User: Which surface does this nanobody cover? Its target is a bacterial four helix bundle protein.

Target: MDEKFKKSLIAQKSYEFALKVIRVLKLLDKDSANLILIRQLIRSVTSIGANIEEALGSNSKKEFIHNMNIAKKEARESLYWLRLLRDLNPKDMGKFEELLLEAEEIVRILTKIVKTSGNNQGLRTNNL

Starting nanobody: EVQLVESGGGLVQAGGSLRLSCVASGINSSLNRMAWYRQPPGNERDWVATINNVLTGYADSVKGRFTVSRDNAKNTLYLQMNSLEPEDTATYYCWDYGRRIWGQGTLVTVSS

Structure prediction before any mutation:
């Protein structure tokens, strides 16, 4: 599977994940803490895919790696907001555990993409 | 390779108690993020309780009556069910979030 195809798969995965998160957030109780955290999470989770799309349209490998690192940062930030929402909404803990597993996977994939892109500057295949 | 096996189901009268067990077996079968689900007759599978290394969570319908716990030395997940009601009648399943595997289920029948 070539690098461009893998990058397209993470873009799709991140888009679908953002929709899944937003659908769960629509069902939460709307107390003041939840409303603030929902806003934070919607911004960060939608930014994952947006930065991946920026990376896919970049003109240089340096710009590509930069935008993928931003996407990774947004994914890690989304993990933090998801944990807070899970811990504050115990009746929804099952839904949030599923979302956290997906967010963790996205972070791992983006980490590998950034690492592989740096290593491939020297014409090496990264098999991790 | 990891298998989950539930046990402890049976027939109990309303107001009674049961303790369900879910044993994980196989290589690297340690427990982490686990849940109980139940499927009432003719209905979809419903979330009951979740446990991880930090906290537990319960569906509103069981909160205060059910307690999820685990014994990692025995790779066993438990569900203590007190003050059982006929509406608790279901097949109970354990779920491993990380491995995405289900057990085969144990039937609990609560008679009035």

Reply: It covers a largely helical, acidic patch with exposed hydrophobic side chains, including target M93 and L101, and a loop carrying target P90 and K91. Numbering is sequential along each chain, not by an antibody scheme. Every structure and binding outcome here comes from computation rather than measurement.

User: With the starting nanobody as the reference, what does N52→Y/G57→W do?

Reply: In CDR2, N52 rests against target M93 and hydrogen-bonds to target E97, while G57 grazes target P90 and M93. Computed binding goes down sharply. No reliable pose emerges, perhaps because there is too little room for the rings, though either replacement could be responsible.

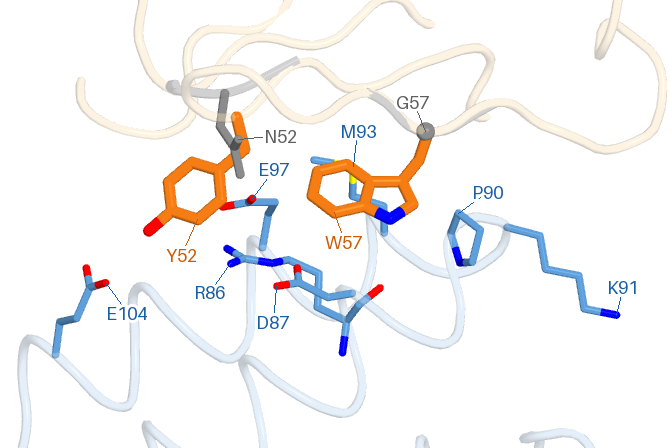
N52→Y/G57→W is overlaid on the reference pose near target P90, M93 and E97, with old side chains gray, new ones orange and target residues blue. Only one of the repeated predictions is pictured each time, with dashes for its possible hydrogen bonds; the discussion ignores those that don't recur across predictions.

User: And R33→L/L55→Y?

Reply: R33, in CDR1, forms salt bridges with target E97 and E104 and leans on target L101. L55, in CDR2, lies against target D87 and M93. The pair sends computed binding far down, with no convincing placement. Leucine cannot form salt bridges and tyrosine may be too bulky, but this variant cannot separate the two.

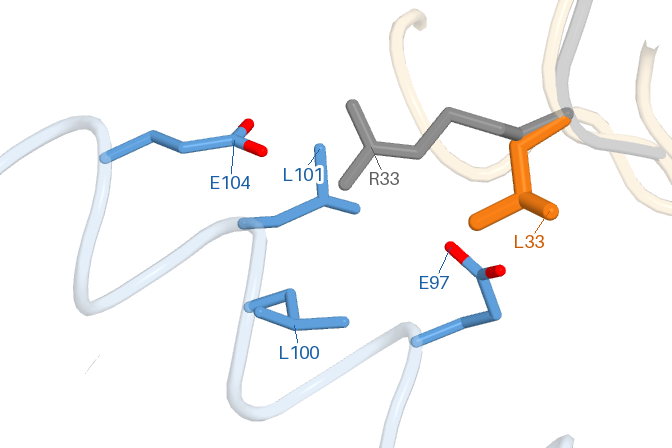
R33→L is overlaid on the reference pose beside target E97, L101 and E104.

User: What about G57→N alone?

Reply: G57 only brushes target P90 and M93. Computed binding goes down steeply, and the pose becomes uncertain. Such faint contacts don't explain the loss; the position may need glycine's small size or backbone freedom.

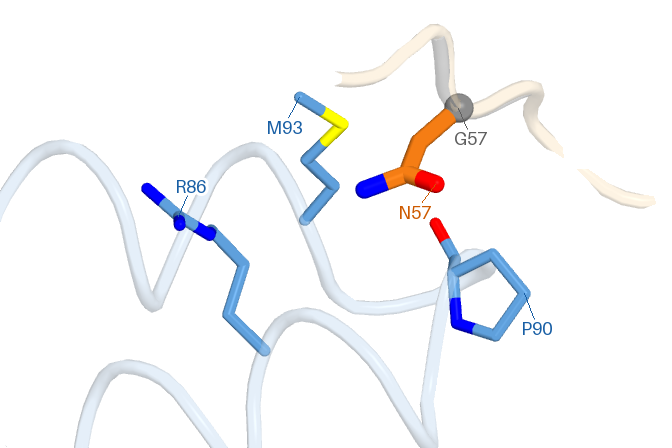
G57→N appears on the reference pose near target R86, P90 and M93.

User: How does R33→H fare?

Reply: This replaces the arginine bridging target E97 and E104. Computed binding goes far down, leaving no dependable pose. Histidine is shorter and mostly neutral, so it probably cannot hold both glutamates.

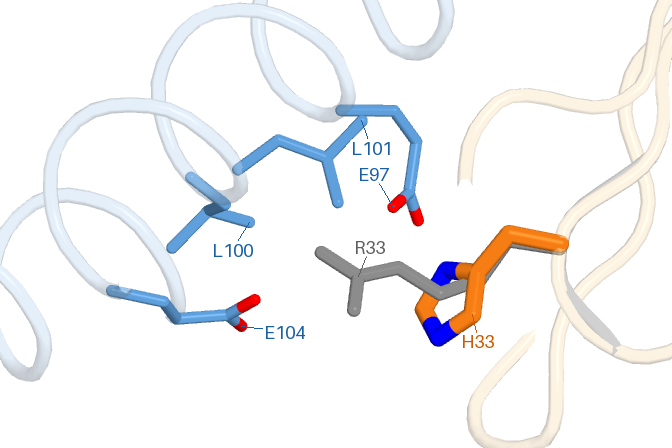
R33→H is set on the reference pose by target E97, L101 and E104.

User: What happens with Y58→V/R100→S?

Reply: Y58, in CDR2, skims target P90 and K91, and R100, in CDR3, forms a salt bridge with target E98. Computed binding holds about level, and the reference stays. Neither new residue keeps a steady contact, and binder W95 loses its hydrogen bond to target E98. Those interactions seem dispensable, unless the replacements offset each other.

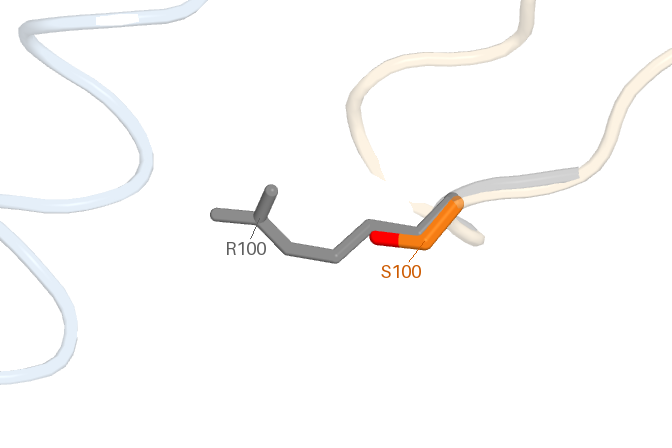
R100→S is shown with the old binder laid onto the new pose and no target residue near enough to draw.

User: And L55→Y by itself?

Reply: The leucine sits against target D87 and M93. Computed binding goes down heavily, even with binder R33 intact. The model finds no settled pose, suggesting that a long aromatic side chain fits poorly here.

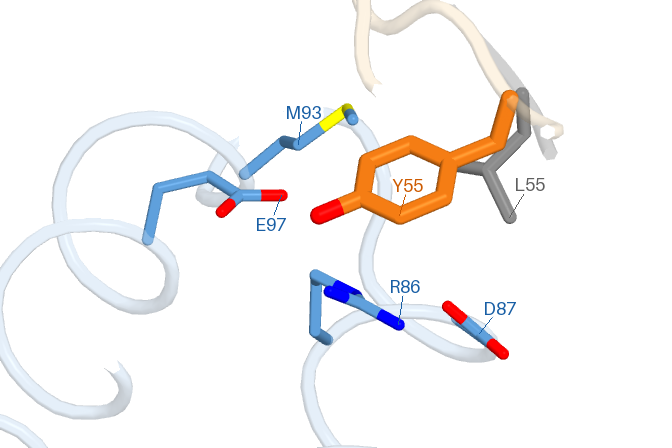
L55→Y is overlaid on the reference pose near target D87 and M93.

User: What does V54→I/Y58→G do?

Reply: V54, in CDR2, has no lasting target contact, and Y58 lightly touches target P90 and K91. Computed binding goes up, making this variant the reference. I54 just reaches target R86, while G58 still skims the same loop residues. These contacts explain little, though removing the ring may let CDR2 settle closer.

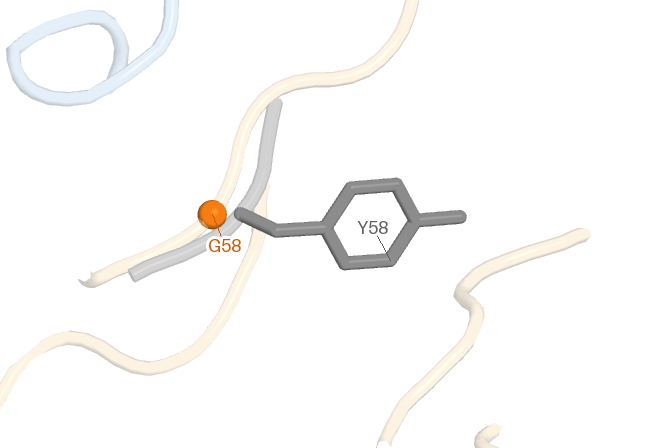
Y58→G is shown with no target residue close enough to draw.

User: How about L55→I?

Reply: L55 lies against target D87 and M93. Up goes computed binding, and I55 joins the reference. It keeps both contacts and adds target P90. Branching nearer the backbone probably suits this surface while preserving size and hydrophobicity.

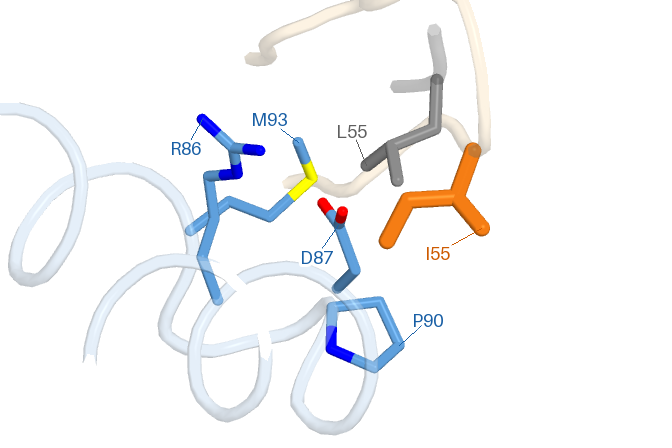
L55→I is shown with target R86, D87, P90 and M93.

User: And W95→F?

Reply: In the current reference, this CDR3 tryptophan only grazes target L101. Computed binding goes up, so F95 is carried forward too. Phenylalanine packs against that leucine, its smaller nonpolar ring apparently making a better fit.

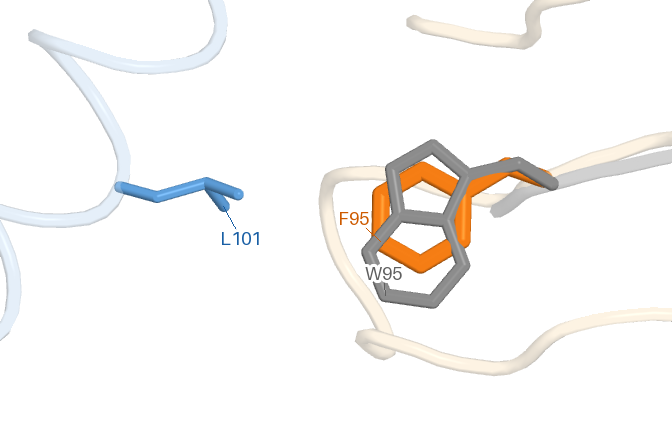
W95→F appears beside target L101.

User: What comes of G58→Y?

Reply: The backbone of G58 now hydrogen-bonds to the backbone of target P90. Restoring tyrosine brings computed binding down. That bond gives way to light contact with target P90 and K91, although binder N52 gains packing against target M93. This isolates a benefit of glycine, plausibly in letting the backbones meet.

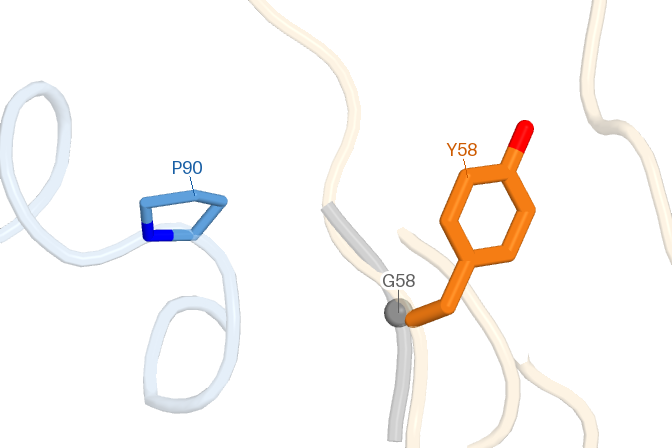
G58→Y appears beside target P90.

User: What about R33→G?

Reply: R33 still pairs with target E97 and E104, while lying near the similarly charged target R86. Computed binding goes down a long way, with no trustworthy pose. The salt bridges seem to matter more than any repulsion that glycine relieves.

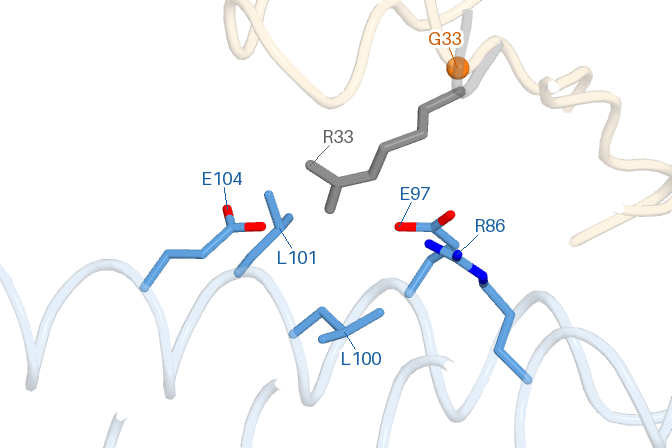
R33→G is laid onto the reference pose near target R86, E97 and E104.

User: How does Y97→W turn out?

Reply: Binder Y97, in CDR3, rests on target E97 and L101. With tryptophan, computed binding goes down. The larger ring keeps both contacts and adds target E98, but the binder's framework Y37 loses its hydrogen bond to that glutamate, and binder F95 loses its packing against target L101. The extra bulk likely disturbs its neighbours.

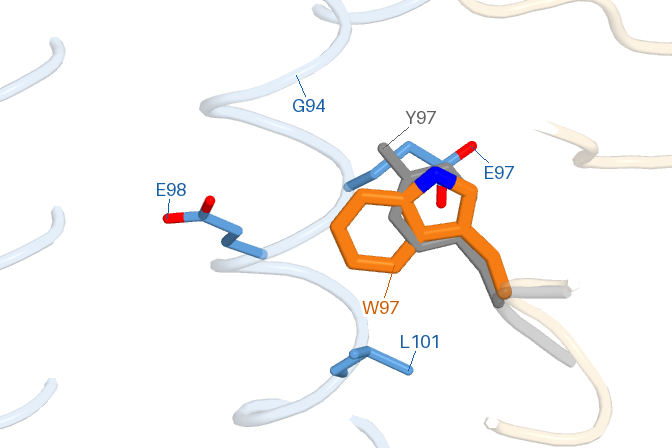
Y97→W is shown with target G94, E97, E98 and L101.

User: And I54→Y/Y97→L?

Reply: I54 now presses against target D87, and Y97 against target E97 and L101. Computed binding goes down sharply. Y54 only brushes target D87, L97 retains just target E97, and the bond from binder Y37 to target E98 disappears. Poorer packing at either position could contribute.

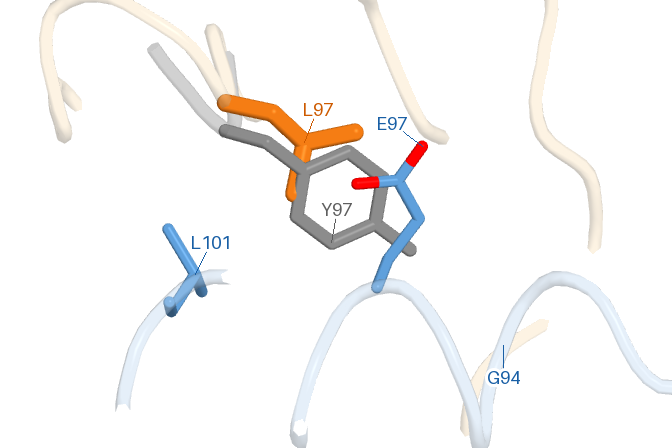
Y97→L is shown with target G94, E97 and L101.

User: What does N52→D/G57→A do?

Reply: N52 now hydrogen-bonds to target D87, and G57 lightly meets target P90 and M93. Together they take computed binding far down, and no clear pose remains. Aspartate may repel target D87, or even a methyl group may be too much at binder position 57.

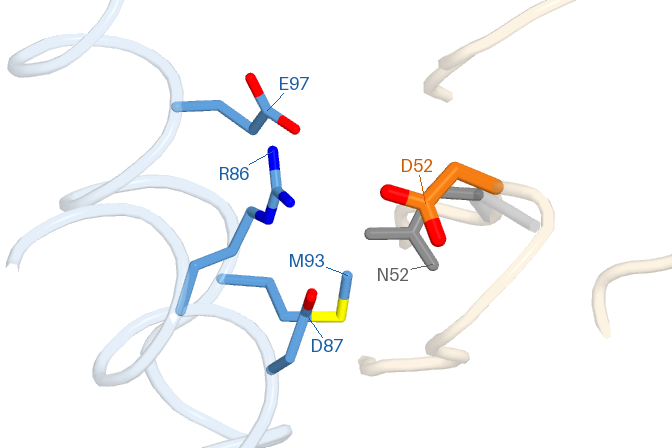
N52→D is overlaid on the reference pose near target R86, D87, M93 and E97.

User: How about N52→E/I55→E?

Reply: Both original residues contact target D87, and I55 also covers target P90 and M93. Computed binding goes down steeply, without a reliable placement. Two added negative charges beside an aspartate probably repel it, and a hydrophobic side chain is lost as well.

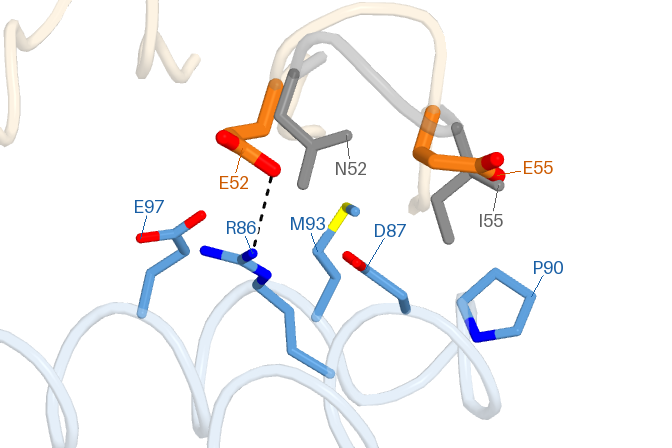
N52→E/I55→E is shown with target D87, P90 and M93.

User: What happens with G58→S/Y97→I?

Reply: G58 makes the backbone bond to target P90, while Y97 spans target E97 and L101. Computed binding goes down by a wide margin. S58 merely skims target P90 and K91, I97 keeps only target E97, and binder I54 loses its packing against target D87. Both CDR2 and CDR3 appear to loosen, though each replacement's share is unknown.

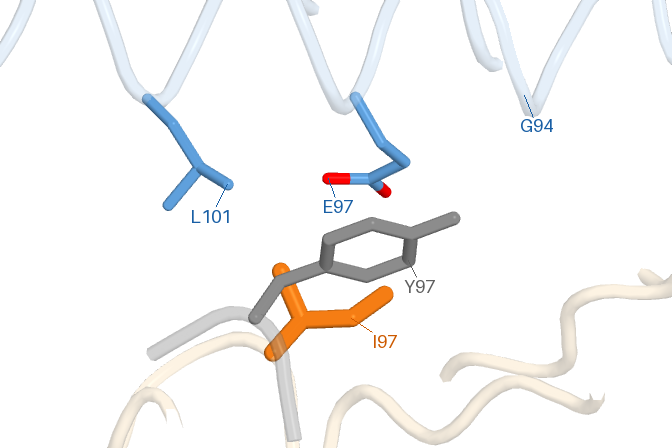
Y97→I appears with target G94, E97 and L101.

User: And T56→W/Y97→R?

Reply: T56, in CDR2, makes faint contact with target P90 and M93, and Y97 lies on target E97 and L101. For this variant, computed binding goes far down and the pose is unresolved. Arginine may substitute poorly for the ring despite the nearby acids, or tryptophan may crowd CDR2.

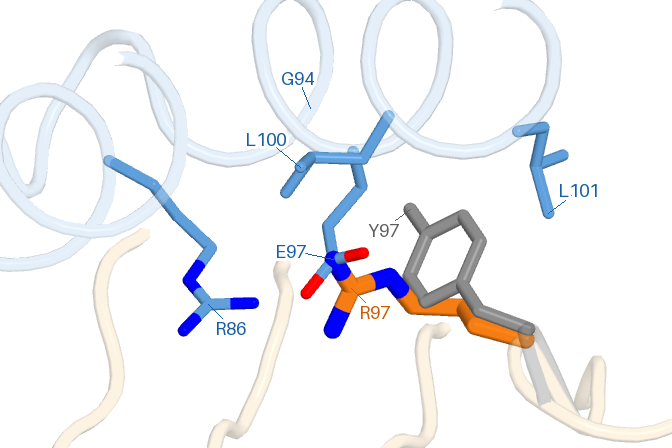
Y97→R is set on the reference pose near target G94, E97 and L101.

User: What about Y97→D?

Reply: This removes the ring lying across target E97 and L101. Computed binding goes down drastically, with no credible pose. Aspartate likely sacrifices packing while putting negative charge beside target E97 and E98.

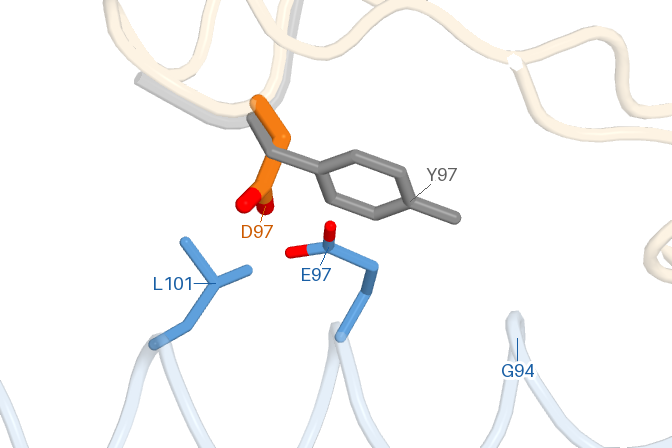
Y97→D is overlaid on the reference pose by target G94, E97 and L101.

User: Which design comes out best?

Reply: The one carrying V54→I/L55→I/Y58→G/W95→F. Its computed binding is far above that of the starting nanobody, and its interface is confidently predicted.

Its sequence: EVQLVESGGGLVQAGGSLRLSCVASGINSSLNRMAWYRQPPGNERDWVATINNIITGGADSVKGRFTVSRDNAKNTLYLQMNSLEPEDTATYYCFDYGRRIWGQGTLVTVSS

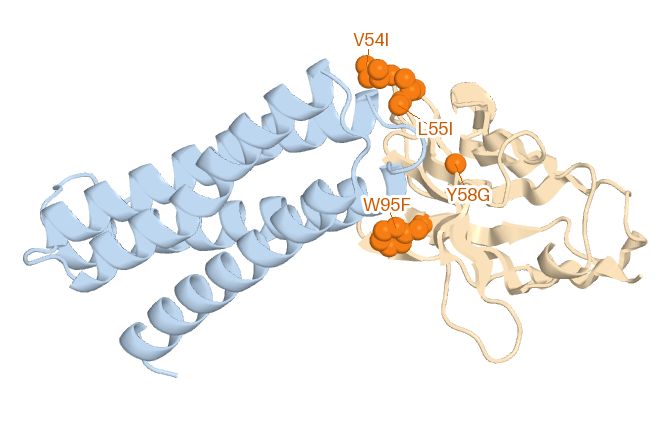
The whole final complex shows the target in pale blue, the binder in pale orange and the side chains that differ from the start as orange spheres.

User: What does this target want from a binder?

Reply: The predictions favor a long, positive side chain at binder position 33, where arginine bridges target E97 and E104. Around target L101 they favor moderately sized aromatic rings, with binder F95 and Y97 each outperforming tryptophan.

In CDR2 they favor isoleucine at 55 against target D87, P90 and M93, glycine at 57, and glycine at 58 for backbone contact with target P90. Binder N52 hydrogen-bonds to target D87 and binder I54 packs against it, though neither is tested alone. The framework also takes part, with W47 on target K91, M93 and G94, and Y37 bonding to target E98, but no variant probes those two positions.

The predictions disfavor losing binder R33, placing tyrosine at 55 or 58, and swapping Y97 for aspartate. Less certainly, since the evidence comes from paired replacements, they argue against aliphatic side chains at binder position 97 and acidic ones at 52 or 55, beside target D87.